Substitutions in a nanobody directed at CutA

The target is the divalent-cation tolerance protein CutA: MTATEAIRVVFVTAPDAETGARLARTLVEERLAACVNVVPGVRSIYRFEGKVHDDSEVLLIVKTRADRCEELATRIRVLHPYSVPEVLALAAAGGSEPYLAWVAAESSR

The starting binder is a nanobody: DVQLVESGGGLVQPGGSLRLSCAASGFTSDLTTMGWFRQAPGKEREFIGAIKLLNGDPYYAISERGRFTISRDNSKNTLYLQMNSLRPEDTAVYYCAADASIRGLLYNAGDYNYWGQGTLVTVSS

Co-folded model of the target and the binder:
């Protein structure tokens, strides 16, 4: 099993910083993620019901193990105030080996 | 066009239970959320909880203390609210609401496009 197979970066958006911080804290405390960055100042431009929307949001950048992503996504769906929250996982293509190992260790059960 | 019809309200003694139903009809295929709100006289409408229709996940108000349970019957587009250990403070008109947005806040009444007429629950000796 390679280090890149073990690690995912997961994008999650939230309606505001307070919600984003609450989600981030819960995920780290429950060891579903090693780290979550909460990035303010996101404007989300999207089409829905024939209209283009422009919402203020925050972005969560979640670092975790590949084998925790299903549980992570399920937990976010329970905690998140959106009906269909954005949860988008990307495979790590590489990274510093000590950092990747730390992520794997801190997102283990 | 979506119509919501609540039923099951009535008079109940403190400590009792009631189960409310909300039947959805019309063009329901695009709905993403169904939920329950209540409004006591002179108060703002209060969120109780909702179901995310895509996968059946419930979402409850942060203040919810475990007395109320939301469920649904997938085959009948019916939402339920089981209310246990009722108190006089639970006296209110209970509303079913529904919406089709993907980013609406489930706890925000202003984000729901469809509403029932409400059913009165009175908790009194």
């Amino acid at each position: 099993m390679t280090a890149t197979e073990a690690i995912r970066v997961v994008f999650v958006t939230a309606p505001d910083a307070e919600t984003g911080a609450r989600l981030a804290r819960t995920l780290v405390e429950e060891r579903l993620a090693a780290c979550v960055n909460v990035v303010p100042g996101v404007r989300s431009i999207y089409r829905f019901e024939g209209k283009v929307h422009d919402d203020s949001e925050v972005l969560l950048i979640v670092k975790t193990r590949a084998d925790r992503c299903e549980e992570l996504a399920t937990r976010i769906r329970v905690l998140h105030p959106y009906s269909v929250p954005e949860v988008l996982a990307l495979a790590a293509a590489g990274g510093s080996e000590p950092y990747l190992a730390w992520v794997a260790a801190e997102s283990s059960r | 066009d979506v119509q919501l019809v609540e039923s099951g309200g009535g008079l109940v003694q403190p400590g009792g239970s009631l189960r409310l139903s909300c039947a959805a009809s019309g063009f329901t295929s695009d709905l993403t959320t169904m939920g329950w709100f209540r409004q006591a006289p002179g108060k703002e409408r209060e969120f109780i909880g909702a179901i995310k229709l895509l996968n059946g996940d419930p979402y409850y108000a942060i203040s919810e203390r475990g007395r109320f349970t939301i469920s649904r019957d997938n085959s009948k587009n019916t939402l339920y609210l089981q209310m246990n250990s009722l108190r006089p403070e639970d006296t209110a008109v209970y509303y079913c609401a529904a919406d089709a947005s993907i980013r609406g806040l489930l706890y925000n009444a202003g984000d729901y496009n469809y509403w029932g007429q409400g059913t009165l629950v009175t908790v009194s000796s």

The site centres on the target loop from H80 to P85 and the preceding helical residues R77 to L79, with strand residues Y46, F48 and E57 alongside. The nanobody meets it mainly through CDR2 and CDR3. Numbering is sequential along each chain and follows no antibody scheme.

All structures and outcomes are computed, and none is confirmed by experiment. Each step modifies the best design so far, called the reference, and is compared with it.

1. R103N and Y107F both alter CDR3. Binder R103 lies against target Y46 and Y82 and forms salt bridges with target E57 and E86, while binder Y107 rests on target P81. The variant's predicted affinity comes out far behind that of the reference. No reliable pose emerges. Loss of the positive charge is a plausible cause, although the two substitutions are not separated.

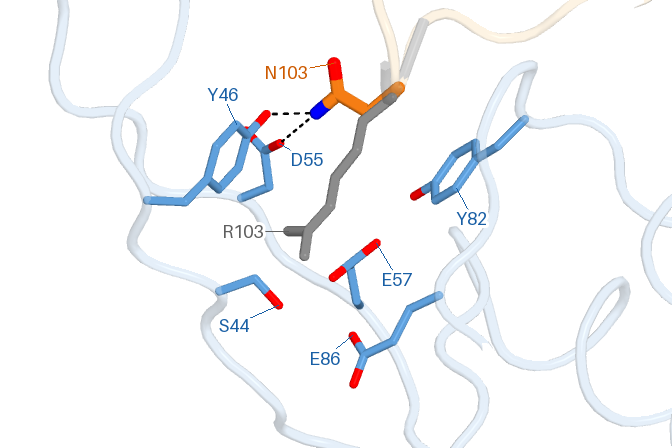
R103N, with the old side chain in gray, the new one in orange, and target residues including Y46, E57, Y82 and E86 in blue. In every panel, a dashed line is a polar contact in that particular model; the text counts only contacts that most of the models share.

2. R103K changes the same salt-bridging residue, and L106G removes a CDR3 side chain that lies against target P81, Y82 and S83. In terms of predicted binding, the pair makes the nanobody far inferior to the reference. The variant cannot be placed with confidence. Glycine may cost packing and loosen the loop, but this step alone cannot assign the effect.

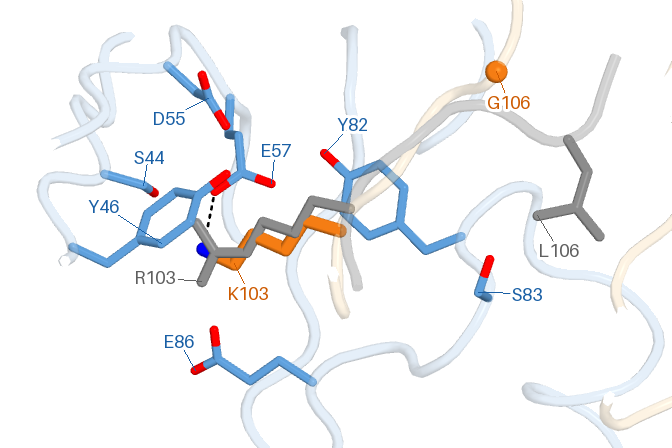
R103K and L106G near target Y46, E57, Y82 and S83.

3. T32W enlarges a CDR1 residue that only grazes target S83. With this substitution, affinity is expected to decrease. The bound arrangement is uncertain, so poor accommodation of the bulky indole is only a conjecture.

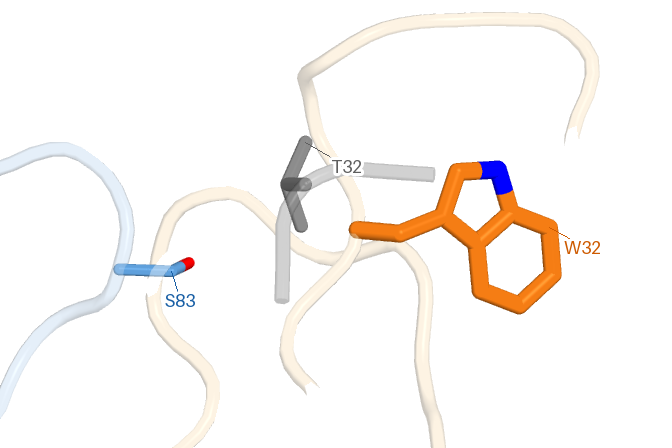
T32W beside target S83.

4. R103S puts a small hydroxyl side chain in place of the arginine that reaches target E57 and E86. The predicted consequence is that binding worsens greatly. No dependable pose results, but serine presumably can neither span the target's tyrosines nor pair with its acids.

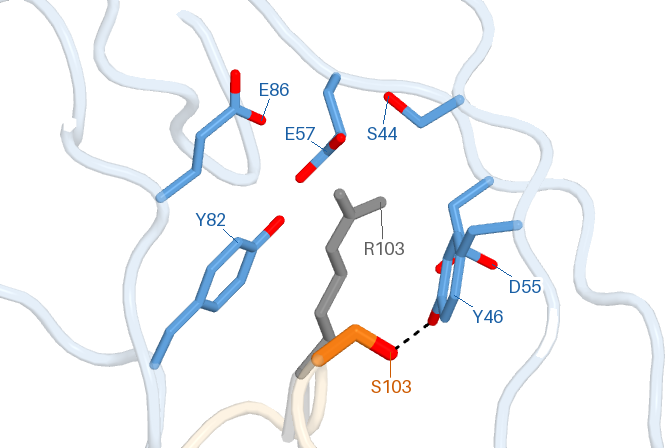
R103S near target Y46, E57, Y82 and E86.

5. S101N and L105F alter CDR3, where S101 has a backbone hydrogen bond with target S83 and L105 sits against target P15, P81 and Y82. Relative to the reference, they are expected to make a much poorer binder. The new contacts are unresolved. Both side chains grow, and either could crowd the target loop.

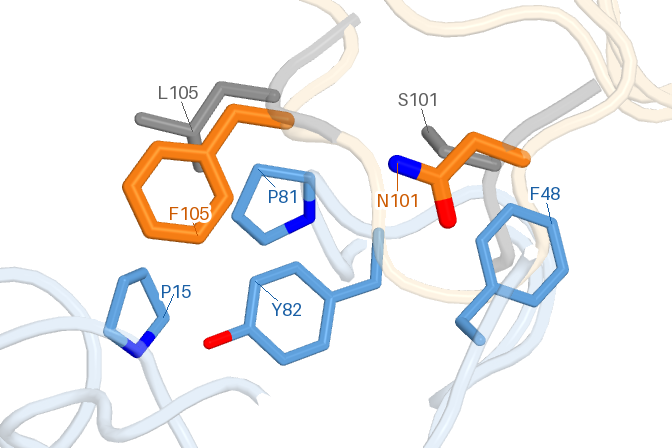
L105F and S101N with target P15, F48, P81 and Y82.

6. R103K alone replaces the arginine that contacts target Y46, Y82, E57 and E86. The result is a predicted improvement in binding, and the variant becomes the reference. Lysine still lies against both tyrosines and bridges to E57, though no longer to E86. A long chain with a positive tip appears sufficient, but the contacts do not explain lysine's advantage. The comparison also points to L106G as the liability in step 2.

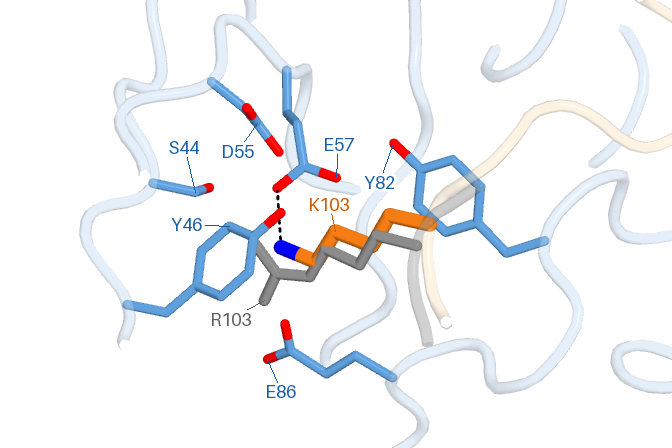
R103K among target Y46, E57, Y82 and E86.

7. G104L and L105F enlarge neighbouring CDR3 residues. Binder G104 skims target P81 to S83, and binder L105 contacts target P15, P81 and Y82. Set against the reference, the computed affinity comes out far behind. No trustworthy pose is obtained. The loop may have little room for bulk, and L105F is shared with step 5, but it is not isolated in either.

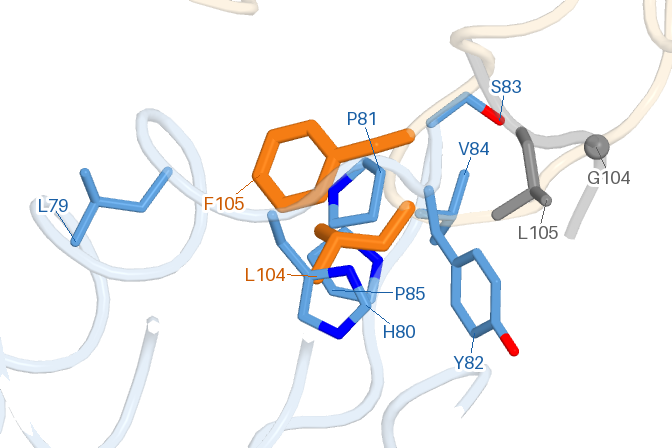
L105F and G104L laid onto the earlier design's pose, beside target L79 to P85.

8. N55S shortens a CDR2 residue in marginal contact with target R77. This is predicted to make the binder superior to the reference, and the substitution is carried forward. Serine touches R77 just as lightly, so the contacts leave the gain unexplained.

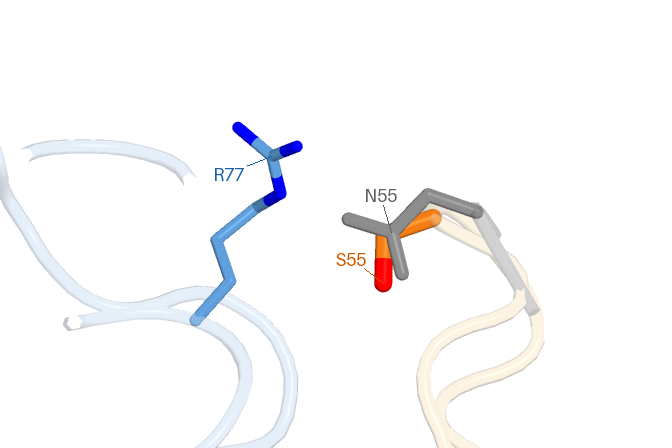
N55S beside target R77.

9. K103I puts a branched hydrocarbon in place of the lysine that lies along target Y46 and Y82 and pairs with target E57. Affinity is expected to fall sharply. The pose is uncertain, but the result suggests that hydrophobic character alone cannot replace reach and charge.

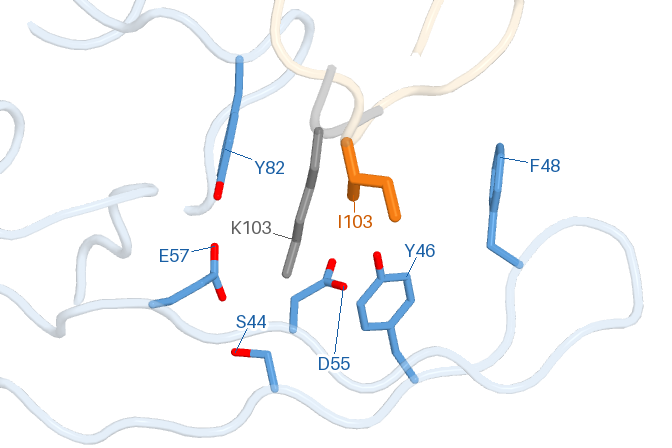
K103I near target Y46, F48, E57 and Y82.

10. Y59I removes a CDR2 ring that rests on target L79, H80 and P81. Binding is predicted to worsen. Isoleucine only brushes target V78 to P81, so lost packing is the likely cause. An approach between the like charges of binder D30 and target E49 also disappears, evidently without compensating.

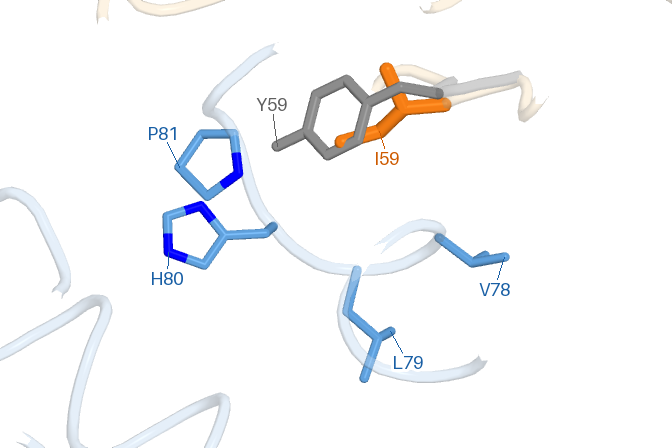
Y59I with target V78, L79, H80 and P81.

11. D30G and D99L remove two binder acids: D30 in CDR1 lies near target E49, while D99 in CDR3 has no stable target contact. Together they are expected to make a better binder, which becomes the reference. G30 scarcely meets target E49, L99 still lacks a stable contact, and binder I102 loses its backbone hydrogen bond to target V84. Relief of charge repulsion or a change within CDR3 could be responsible.

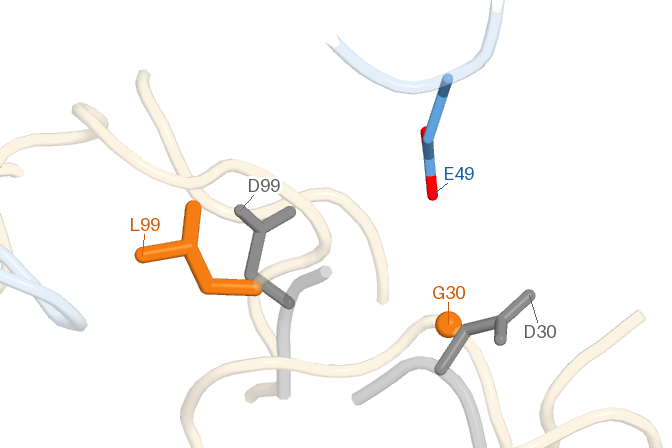
D30G and D99L, shown with target E49.

12. G30E and L106E introduce two acids. Binder G30 lightly touches target E49, while binder L106 contacts target P81 to S83 and shares a backbone hydrogen bond with P81. Binding is predicted to improve, and both substitutions are kept. E106 retains that bond and the packing on target P81 and Y82, and binder K52 gains packing against target R77 and P85. This adjustment may explain the gain, though neither substitution is isolated. E30 restores a like charge near target E49, which weakens the repulsion argument in step 11.

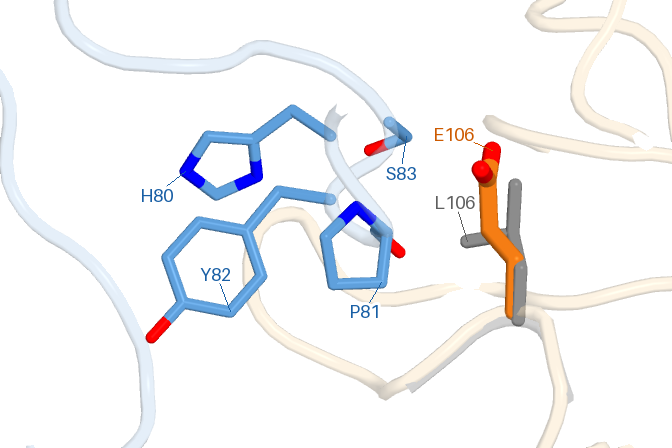
L106E beside target H80, P81, Y82 and S83.

13. T33A trims a CDR1 residue that grazes target S83, and E106V replaces the glutamate lying on target P81 and Y82. The modelled affinity comes out behind that of the reference. V106 keeps the backbone bond but contacts target S83 instead of Y82. Binder T32 gains packing on target V84, and binder I102 and G104 gain backbone bonds to the target loop. However, binder K52 and D57 lose packing on target R77, and K52 also on target P85, which may outweigh those gains.

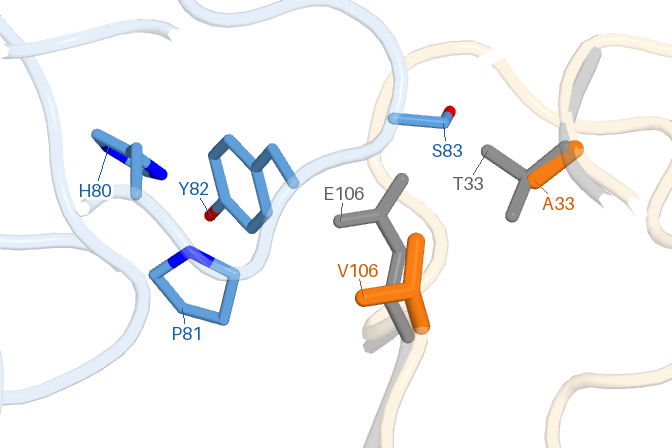
E106V and T33A with target H80 to S83.

14. Y59W enlarges the ring that covers target L79, H80 and P81. It is predicted to leave the binder far inferior to the reference. Tryptophan hydrogen-bonds to the backbone of target V78 and L79 but no longer packs against H80. Binder K52 loses its bond to the backbone of target R77 and its contact with target P85, suggesting that the larger ring disturbs the seating of CDR2.

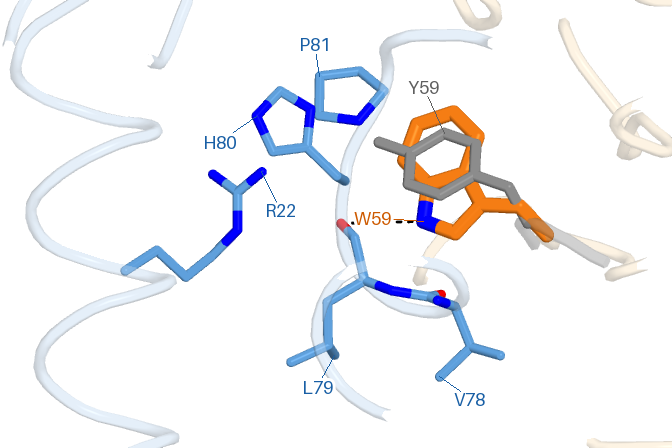
Y59W near target R22 and V78 to P81.

15. K103E reverses the charge of the residue paired with target E57. Affinity is expected to drop steeply. No convincing pose is found, but exchanging a salt bridge for repulsion would fit the other results at this position.

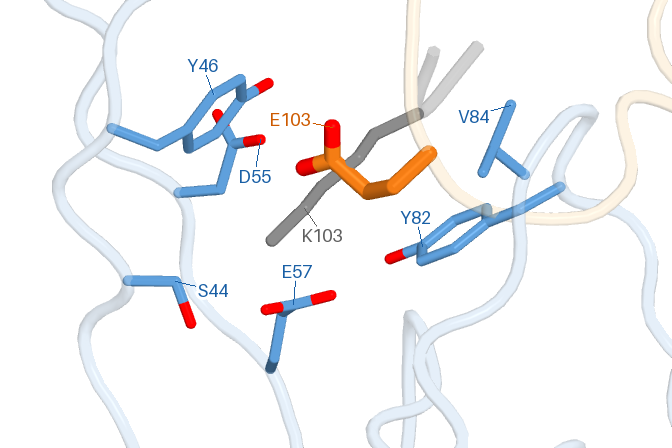
K103E laid onto the earlier design's pose, near target Y46, D55, E57 and Y82.

16. S101G and E106I alter the CDR3 residues that have backbone hydrogen bonds with target S83 and P81, respectively. The computed consequence is that binding worsens. G101 only skims target F48 and S83, and I106 keeps its backbone bond but loses packing on target Y82. Binder T33 and I102 gain hydrogen bonds to the target loop, while binder K52 and D57 lose the same packing as in step 13. A similar trade at the expense of CDR2 may be at work.

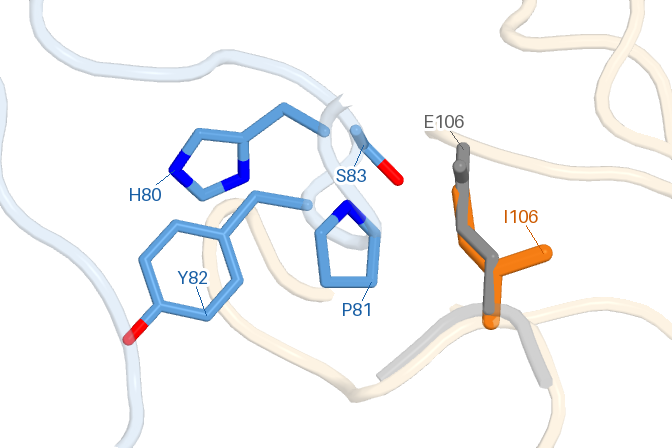
E106I beside target H80, P81, Y82 and S83.

The best design overall comes from step 12 and differs from the start by D30E, N55S, D99L, R103K and L106E. It is predicted to bind far better than the start, and its interface is modelled with moderate confidence.

Its sequence is: DVQLVESGGGLVQPGGSLRLSCAASGFTSELTTMGWFRQAPGKEREFIGAIKLLSGDPYYAISERGRFTISRDNSKNTLYLQMNSLRPEDTAVYYCAALASIKGLEYNAGDYNYWGQGTLVTVSS

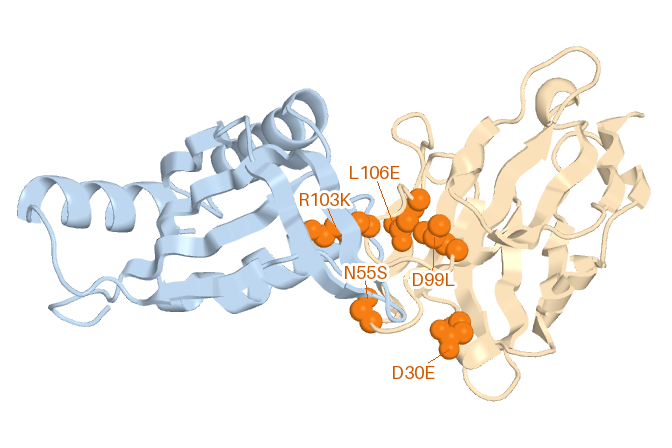
The final complex, with the target in pale blue, the binder in pale orange, and side chains that differ from the start as orange spheres.

The predictions favor a binder that holds the target's R77 to P85 segment with both CDR2 and CDR3. In CDR2, K52 hydrogen-bonds to the backbone of target R77, H80 and Y82, and binder D57 pairs with target R77, although neither binder position is varied here. At binder position 59, tyrosine is preferred to both isoleucine and tryptophan.

In CDR3, the clearest preference is for a long, positive side chain at 103, with lysine ahead of arginine, lying against target Y46 and Y82 and reaching E57. Binder S101 supplies a backbone hydrogen bond, and I102, L105 and Y107 cover the target's aromatic and proline surfaces. Glutamate suits position 106 in the company of E30. At the binder's margins, S55 is favored and L99 is accommodated, for reasons the contacts do not reveal.

The predictions argue against short, uncharged or acidic residues at 103, glycine at 106 and tryptophan at 32. Paired substitutions also caution against added bulk at 101, 104 and 105, and against valine or isoleucine at 106. Extra hydrogen bonds bring no net predicted benefit in the variants where binder K52 loses contacts with target R77 and P85.